Client: The target is a DUF1659 domain-containing protein from Lacticaseibacillus, possibly a single domain of it: MSRNITSQTIVYTLTDPENEAFKQVRRMNNVDPDAKDEELLAIGQAFAKLYPNAALTSTVLQQQAAIVA

My starting antibody Fv is: VH: QVQLVQSGAEVKKPGASVKVSCRASGYTFTNSDISWVRQAPGQGLEWMGWIDPADGGADYSQKLQGRVTMTTDTSTNTVYMELRTLQSDDTAVYYCARPSPSSGVIGGIGGMDVWGQGTTVTVSS VL: DVVMTQSPLSLPVTLGQPASISCRSSQSFPEYLARMGLNWFQQGPGQSPRRLIYKASNRASGVPDRFSGSGSGTDFTLKISRVEAEDVGVYYCMQGTPVSATFGGGTKVEIK

Co-folded model of the target and the binder:
């Protein structure tokens, strides 16, 4: 038996420790099933740099998989 | 096979609105964003925005923010793009497009792999 | 706003010869994002666009190996090693980010 990943979505959360009202949650579909964790984190860090003082505070990978005999 | 099929041509007067549909088939609708791109006659491509069908989250181009709204109907696998307060320079072919699920990139950042056939919108007095 | 500037705007080439198209961003993005979001598209006469290159250098499925992309930072290049008749059309670069996308102005490739 094996699990075949059929889709992946990543969710990045950005916050600003000096501005409690700032929160950006970005859901991105079509994540490459072969993407490495460090690559996914690097994209999240690059996303945070689009905002002054933002920090990447959460990175969640959501997977759907079929179980195949 | 993956297909995006758009609604037919529209002729509008200045100040009116247009709502263009894009029906998806051949894949799980909620697994991919849908982008909208337009092209005025003889001009280049202009990104309008994208929508995530899973939660209805959308981002719009700064130029069109406030005039454009994108929505989805997951029961019919259809995305809608509505452009309000039309002017003559909104005359264009409007395309919907989505990235390939196997493109090796993340969602809308990775562009638009499958394109609809285009919908001509003409705005004239 | 980000502006993507392509050069040349018009590129007449002799059949079988190489072609090179430049794309430059007016804004610096973090390096991973700059390359991850750099795409090239081809639009033949009367056709919908199709994606040629994603992640700056990866060929999309079904794209011939005579097409290649390169570059980093703000400067990117699309090359066609040997232009064929079916390569006529307009080529666009596009920079995507998590919240937006911007096309270049296009480069018209034609056989002279």
């Amino acid at each position: 038996m094996s699990r075949n990943i059929t889709s992946q979505t990543i969710v990045y959360t950005l916050t600003d420790p000096e501005n409690e009202a700032f929160k950006q949650v970005r859901r991105m579909n079509n994540v490459d099933p072969d993407a490495k964790d460090e690559e996914l984190l690097a994209i999240g860090q690059a996303f945070a740099k689009l905002y002054p003082n933002a920090a990447l505070t959460s990175t969640v990978l959501q997977q759907q998989a079929a179980i195949v005999a | 096979q993956v297909q995006l099929v758009q609604s037919g041509a529209e002729v509008k007067k200045p100040g009116a609105s247009v709502k263009v549909s894009c029906r998806a088939s051949g894949y799980t609708f909620t697994n991919s964003d849908i982008s909208w791109v337009r092209q005025a006659p003889g001009q280049g491509l202009e990104w309008m925005g994208w929508i995530d069908p899973a939660d209805g989250g959308a981002d719009y181009s700064q130029k069109l923010q406030g005039r454009v709204t994108m929505t989805t109907d997951t029961s019919t696998n259809t995305v809608y793009m509505e452009l309000r307060t039309l002017q003559s320079d909104d005359t264009a072919v409007y395309y919907c497009a989505r990235p390939s699920p196997s493109s090796g990139v993340i969602g809308g950042i990775g562009g638009m792999d499958v394109w609809g056939q285009g919908t001509t919108v003409t705005v004239s007095s | 706003d980000v502006v993507m500037t392509q050069s040349p705007l018009s590129l007449p080439v002799t059949l079988g010869q190489p072609a090179s198209i430049s794309c430059r961003s007016s804004q610096s993005f973090p390096e991973y994002l700059a390359r991850m979001g750099l795409n090239w598209f081809q639009q033949g006469p009367g056709q919908s666009p199709r994606r040629l290159i994603y992640k700056a250098s990866n060929r999309a499925s079904g794209v011939p190996d005579r097409f290649s992309g390169s570059g980093s930072g703000t400067d990117f290049t699309l090359k066609i090693s040997r232009v064929e008749a079916e390569d006529v059309g307009v080529y666009y670069c596009m920079q995507g980010t998590p919240v937006s996308a911007t096309f270049g102005g296009g480069t018209k490739v034609e056989i002279k």

What does the site look like?

Consultant: The target offers strand residues Arg26 to Asn29, a loop from Asn30 to Asp32, and a helical surface including Ile43, Ala46, Phe47 and Leu50. The heavy chain mainly meets the strand and loop, the light chain the helix. Numbering runs sequentially along each chain, and residues without a chain label are the target's. Every structure and verdict here comes from prediction, not experiment.

Client: The first design combines heavy-chain G107Y and light-chain L33R. The glycine's backbone hydrogen-bonds to Asn29, and the leucine rests against Leu50.

Consultant: The predicted effect is strongly negative, with no reliable placement on the target. Tyrosine may crowd the backbone pairing, or arginine may suit the hydrophobic helix poorly.

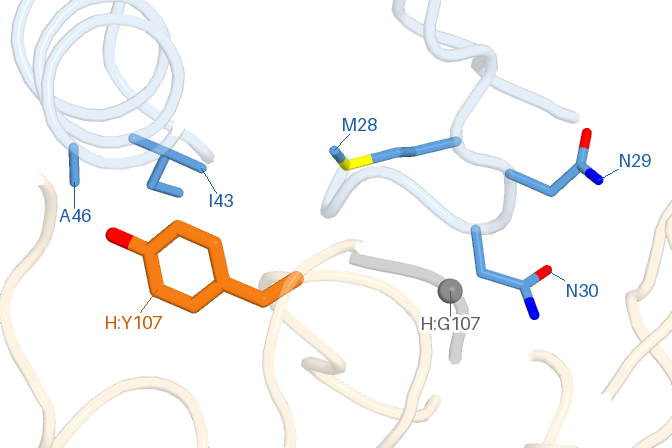
Heavy-chain G107Y is overlaid on the earlier pose near Met28, Asn29 and Asn30, with old side chains gray, new ones orange and target residues blue. Here and below, any dashes link polar atoms that lie close in one sampled model; the text goes by what most predictions agree on, which may be fewer bonds.

Client: What about heavy-chain D33L, D59E and P101T with light-chain P98D? The aspartates engage Asn29 and Arg26 respectively, the heavy-chain proline grazes Asn30, and the light-chain proline meets Met28 and Phe47.

Consultant: Again the effect is strongly negative, and the pose is uncertain. Removing a hydrogen-bonding group and putting charge beside Phe47 are both plausible costs.

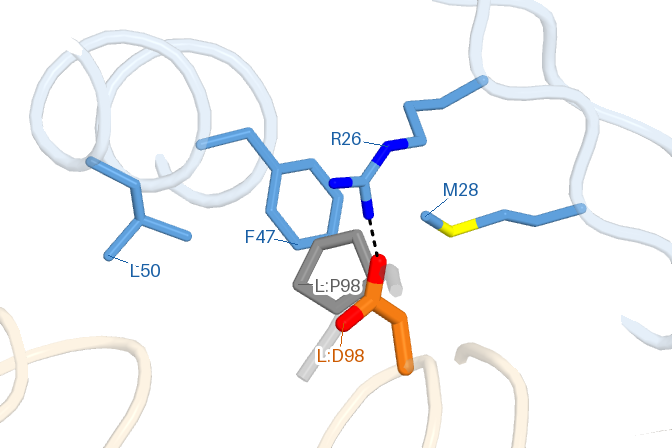
Light-chain P98D is shown with Arg26, Met28, Phe47 and Leu50.

Client: Take heavy-chain D33S, P101L and I106S with light-chain L33E. The original residues touch, in order, Asn29; Asn30, faintly; Ile10, Met28, Val31 and Ile43; and Leu50.

Consultant: The prediction is strongly negative, without a dependable pose. Making two hydrophobic contact residues polar may be responsible, though the changes cannot be separated.

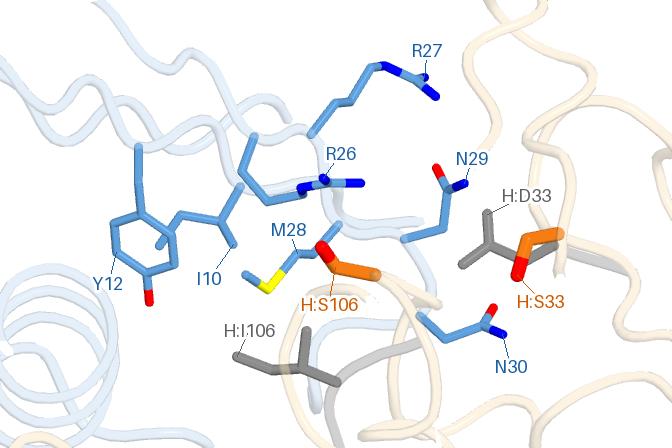
Heavy-chain I106S and D33S are overlaid on the earlier pose near Ile10, Met28 and Asn29.

Client: And heavy-chain D55I with I106R? The aspartate skims Arg27, and the isoleucine occupies that hydrophobic patch around Met28.

Consultant: The predicted effect is neutral, so the baseline stays. The new isoleucine lies against Arg27, while the arginine forms salt bridges with Asp32 and Asp34. These may offset the vacated patch and the lost backbone bond from heavy-chain Gly107 to Asn29.

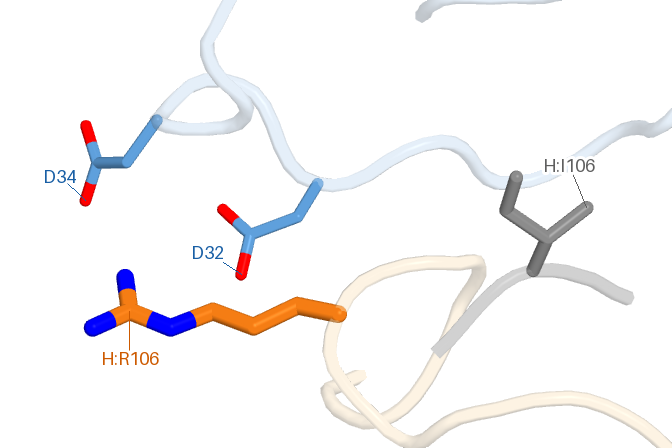
Heavy-chain I106R appears with Asp32 and Asp34, the old binder overlaid on the new pose.

Client: How about heavy-chain D33T and light-chain L33M, whose original residues contact Asn29 and Leu50 respectively?

Consultant: That comes out negative. Threonine makes no lasting contact, and methionine touches Ala46 instead of Leu50. Losing those original contacts probably outweighs the gains nearby in CDR-H3.

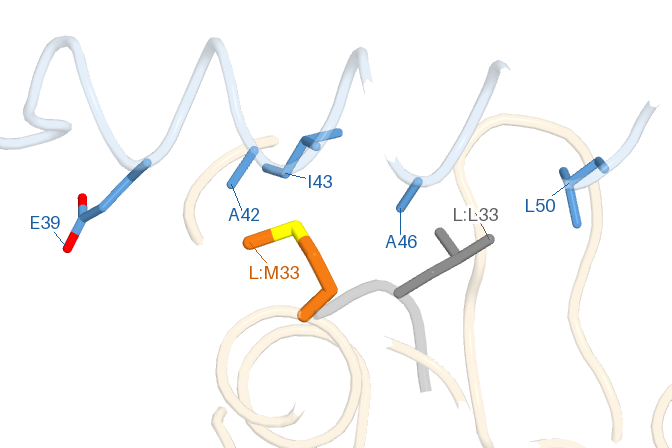
Light-chain L33M is shown with Ile43, Ala46 and Leu50.

Client: Next is heavy-chain A54E with light-chain Y32L. The alanine brushes Arg27, and the tyrosine lies against Glu39 and Ala42.

Consultant: The predicted effect is positive, and both changes enter the baseline. Glutamate settles against Arg27, leucine meets Ala42 and Ile43, and the backbone bond from heavy-chain Gly107 moves to Asn30. An acid near arginine and an aliphatic group on the helix both seem suitable, although no salt bridge from the glutamate appears.

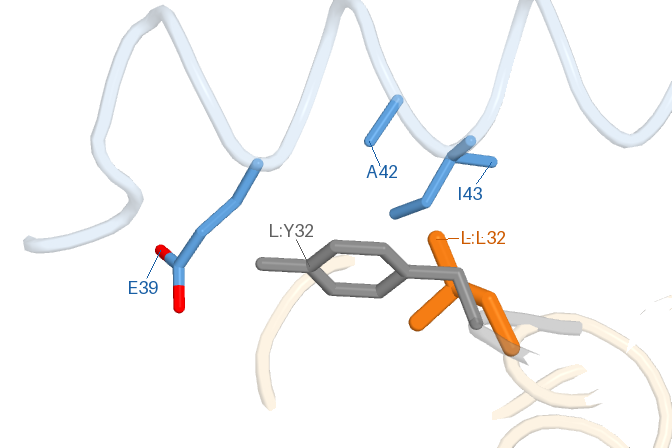
Light-chain Y32L is shown with Glu39, Ala42 and Ile43.

Client: Consider heavy-chain V105H, I106Q and G107T with light-chain L33E. The valine and glycine pair backbones with Asp32 and Asn30. The isoleucine contacts Met28, Val31, Leu40 and Ile43, and the leucine Ala46 and Leu50.

Consultant: This has a negative effect, and the pose shifts. Histidine makes a backbone hydrogen bond with Asn29, glutamine and threonine only skim the strand, and glutamate meets Ile43. CDR-H3 apparently loses both its backbone register and its hydrophobic anchor.

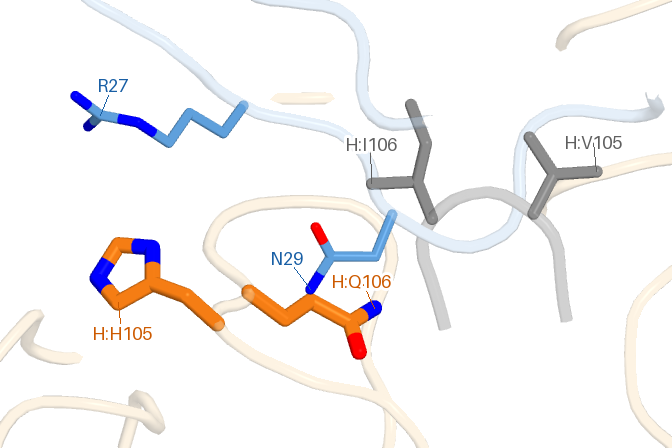
Heavy-chain I106Q and V105H appear with Arg27 and Asn29, the old binder overlaid on the new pose.

Client: What of heavy-chain N31K and light-chain T97R? The asparagine lightly touches Ser7, Asn29, Asn30 and Gln64, and the threonine grazes Leu50.

Consultant: The prediction is negative. Lysine stays marginal and arginine finds no steady partner, while light-chain Pro30 and Leu33 lose helix contacts. The long, charged side chains may disturb the fit indirectly.

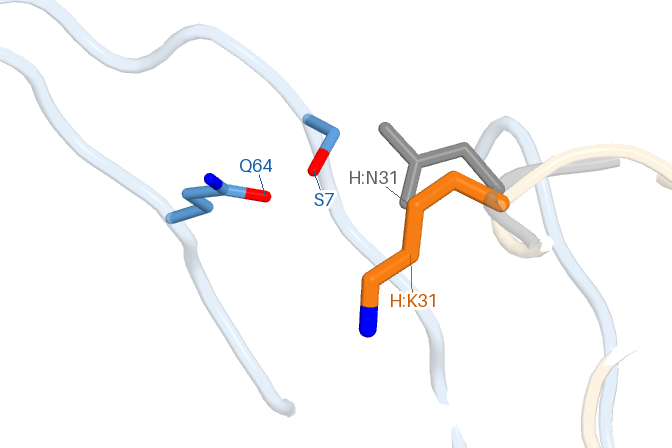
Heavy-chain N31K is shown with Ser7 and Gln64.

Client: And heavy-chain P99S with I106P? The proline sits against Asn30, and the isoleucine against Met28, Val31, Leu40 and Ile43.

Consultant: Here the effect is strongly negative, with a different pose. Serine loses contact, and the new proline only brushes Arg26 and Arg27. Removing one proline and adding another probably reshapes CDR-H3.

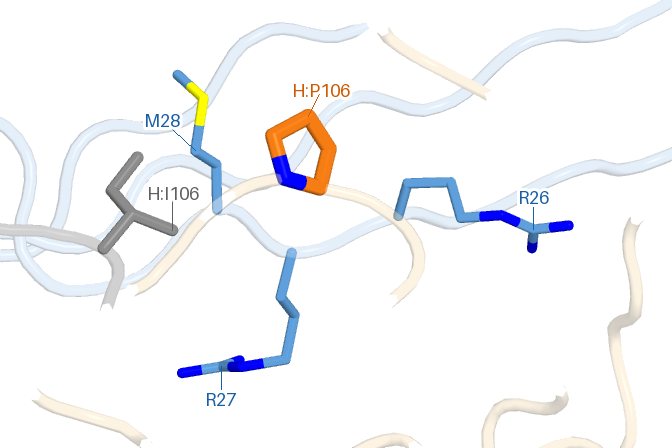
Heavy-chain I106P appears with Arg26, Arg27 and Met28, the old binder overlaid on the new pose.

Client: Suppose we make heavy-chain I109E and light-chain P98L. The isoleucine grazes Met28, and the proline contacts Met28 and Phe47.

Consultant: The predicted effect is neutral, leaving the baseline in place, although the pose differs. Glutamate meets Asn30, and leucine adds Tyr12 and Arg26 to the proline's partners. Leucine seems compatible with this patch, but broader contact brings no clear gain.

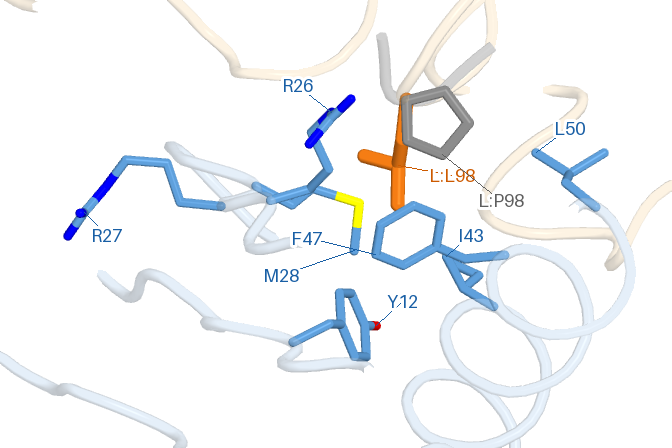
Light-chain P98L is shown with Tyr12, Arg26, Met28 and Phe47.

Client: Now heavy-chain G108R and light-chain V99I. The glycine has no steady partner, and the valine touches Phe47.

Consultant: The effect is positive, and both are carried forward. Arginine lies against Met28 despite the like charge of nearby Arg26, and isoleucine reaches Leu50 as well as Phe47. Heavy-chain Val105 also gains Glu39 and Leu40. The added packing may outweigh the repulsion and some lost CDR-L1 contacts.

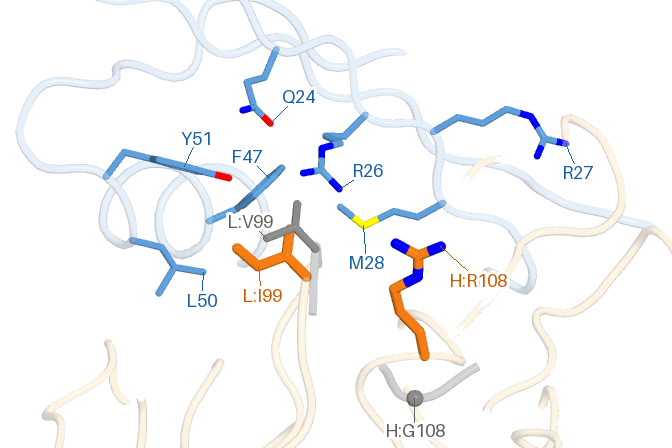
Light-chain V99I and heavy-chain G108R are shown with Arg26, Met28, Phe47 and Leu50.

Client: What about heavy-chain P101G with light-chain I99V? The proline contacts Asn30, and the isoleucine Phe47 and Leu50.

Consultant: The prediction is neutral, and the baseline stands. Glycine skims Asp32 and Pro33, while valine keeps only Phe47. New heavy-chain contacts with Ser7 and Asn30 may compensate.

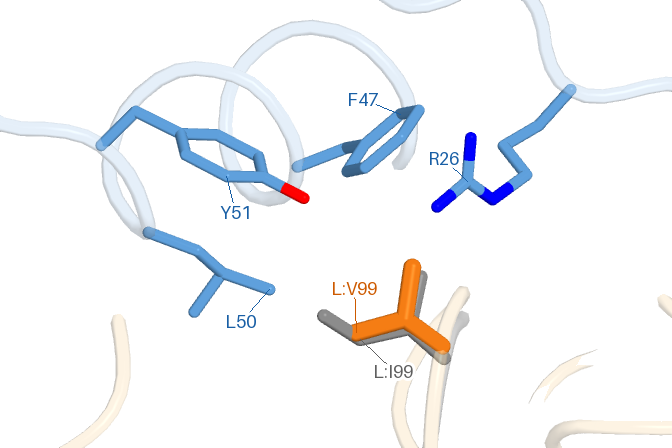
Light-chain I99V is shown with Phe47, Leu50 and Tyr51.

Client: And light-chain I99V with heavy-chain P101L, starting from those same contacts?

Consultant: Also neutral, so neither is kept. Leucine meets Pro33, and valine touches both Phe47 and Leu50. Both positions seem tolerant, hinting that the earlier gain owes more to heavy-chain Arg108, though no design isolates it.

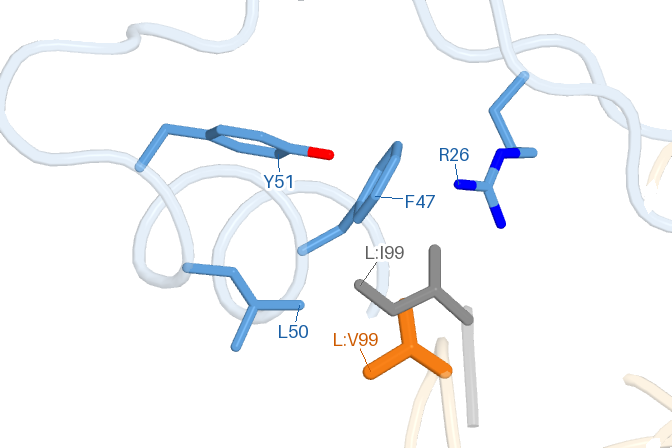
Light-chain I99V is shown with Arg26, Phe47 and Leu50.

Client: Take heavy-chain S32R and light-chain P98R. The serine brushes Asn29 and Asn30, and the proline meets Met28 and Phe47.

Consultant: The predicted effect is strongly negative, and no trustworthy pose emerges. Arginine may be too bulky beside the asparagines, or too polar beside Phe47.

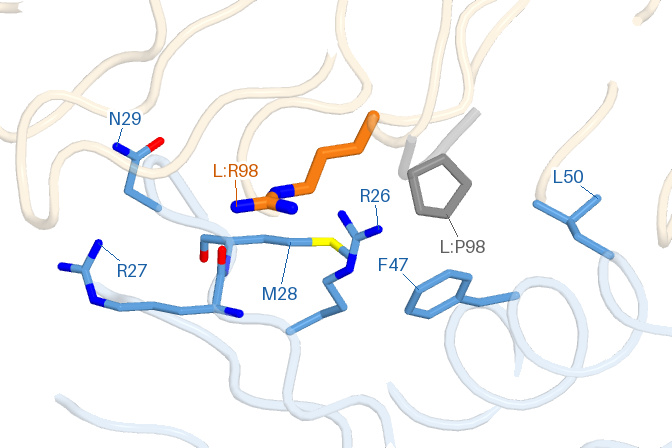
Light-chain P98R is overlaid on the earlier pose near Arg26, Met28 and Phe47.

Client: How do heavy-chain N31Q and G107S fare with light-chain P30R and L32D? Both original heavy-chain residues pair backbones with Asn30, while the proline touches Ala46 and the leucine Ala42.

Consultant: Their combined effect is negative. Serine adds hydrogen bonds to Asn30, and arginine meets Gln45 and Ala46, but glutamine loses the backbone bond and aspartate only grazes Ala42. That lost bond, or charge against a nonpolar surface, may be the cost.

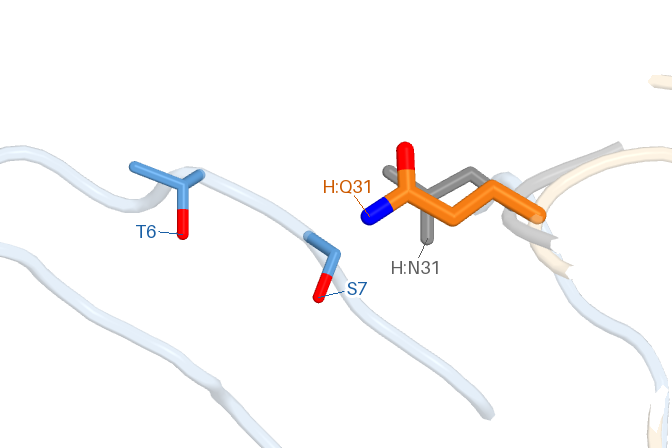
Heavy-chain N31Q is shown with Thr6 and Ser7.

Client: Consider heavy-chain V105L with light-chain L33F, A34R and M36L. The valine pairs backbones with Asp32 and touches Glu39, Leu40 and Ile43. The leucine meets Ala46, the alanine has no steady partner, and the methionine meets Ile43.

Consultant: The predicted effect is positive, and all four join the baseline. Heavy-chain Leu105 keeps the backbone bond and lies against Asp32, Ala35, Glu39 and Ile43. Light-chain Phe33 spans Ala46, Phe47 and Leu50, light-chain Leu36 retains Ile43, and the arginine stays unengaged. Heavy-chain Gly107 also regains its bond to Asn29. Fuller hydrophobic coverage of the helix is a likely reason.

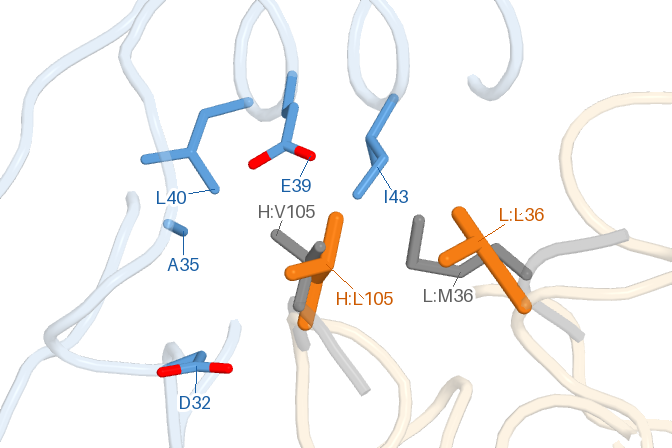
Heavy-chain V105L and light-chain M36L are shown with Asp32, Ala35, Glu39 and Ile43.

Client: What about heavy-chain S32T, P99V and I109V with light-chain K55P? The serine hydrogen-bonds to Asn30, which the proline grazes. The isoleucine contacts Ile43, and the lysine skims Asp32.

Consultant: That is strongly negative. Contacts with Asn30 persist, but heavy-chain Val109 and light-chain Pro55 find no partner, and light-chain Leu36 loses Ile43. Less coverage of Ile43 and altered loop shapes may both contribute.

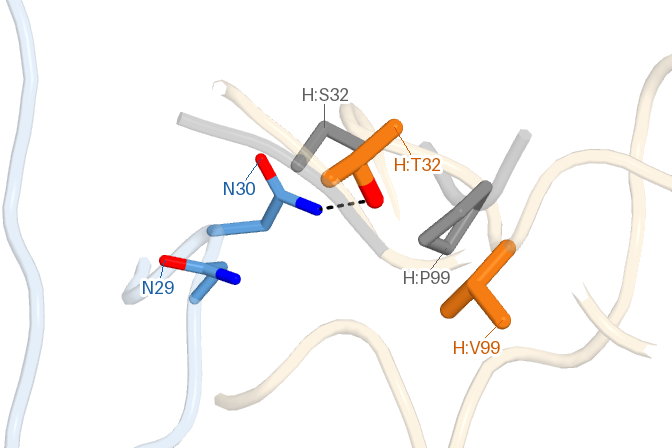
Heavy-chain S32T and P99V are shown with Asn29 and Asn30.

Client: And heavy-chain S32T, P99H and S100N with light-chain F33M? The first serine hydrogen-bonds to Asn30, which the proline and second serine brush. The phenylalanine spans Ala46, Phe47 and Leu50.

Consultant: The prediction is strongly negative. Threonine keeps its bond, but histidine and asparagine make no steady contact, and methionine reaches only Ile43 and Ala46. Heavy-chain Asp33 and Gly107 lose their bonds to Asn29. These losses probably outweigh a new salt bridge between heavy-chain Glu54 and Arg27.

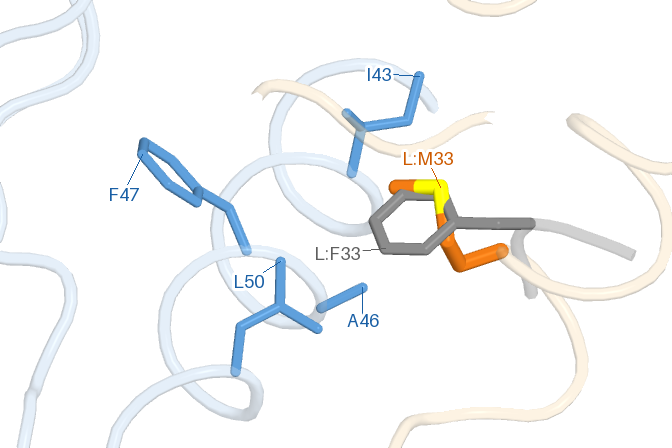
Light-chain F33M is shown with Ile43, Ala46, Phe47 and Leu50.

Client: Which design is best overall?

Consultant: The one carrying heavy-chain A54E, V105L and G108R with light-chain Y32L, L33F, A34R, M36L and V99I. Its predicted effect relative to the start is strongly positive, and its interface is modelled with confidence: VH: QVQLVQSGAEVKKPGASVKVSCRASGYTFTNSDISWVRQAPGQGLEWMGWIDPEDGGADYSQKLQGRVTMTTDTSTNTVYMELRTLQSDDTAVYYCARPSPSSGLIGRIGGMDVWGQGTTVTVSS VL: DVVMTQSPLSLPVTLGQPASISCRSSQSFPELFRRLGLNWFQQGPGQSPRRLIYKASNRASGVPDRFSGSGSGTDFTLKISRVEAEDVGVYYCMQGTPISATFGGGTKVEIK

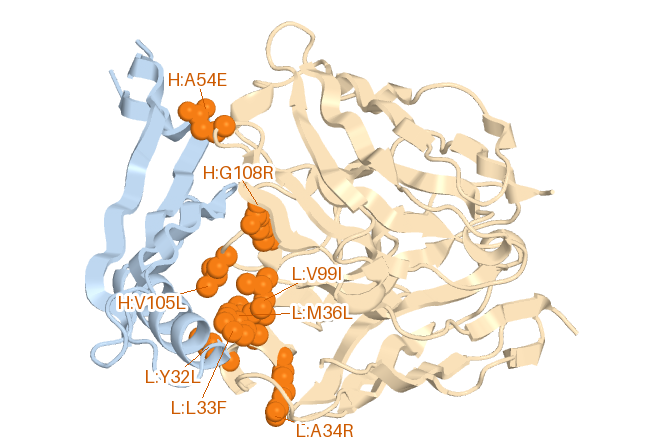
The final complex shows the target in pale blue, the binder in pale orange and the changed side chains as orange spheres.

Client: So what does this target want from a binder?

Consultant: The predictions favor polar partners along the strand and loop. Heavy-chain Asp52 and Asp59 form salt bridges with Arg27 and Arg26, heavy-chain Asp33 and Ser32 hydrogen-bond to Asn29 and Asn30, and the backbones of heavy-chain Leu105 and Gly107 pair with Asp32, Asn29 and Asn30.

Around Met28, Ile43, Ala46, Phe47 and Leu50, they favor nonpolar side chains: heavy-chain Leu105, Ile106 and Ile109, and light-chain Pro30, Leu32, Phe33, Leu36, Pro98 and Ile99. Arginine can fit too, lying against Met28 from heavy-chain 108 or, in an earlier neutral design, reaching target aspartates from heavy-chain 106.

They disfavor designs that put charge at light-chain 32, 33 or 98, put methionine at light-chain 33, or replace heavy-chain Ser32, Asp33, Pro99 or Gly107. Since changes always come in groups, each single-position preference remains an inference.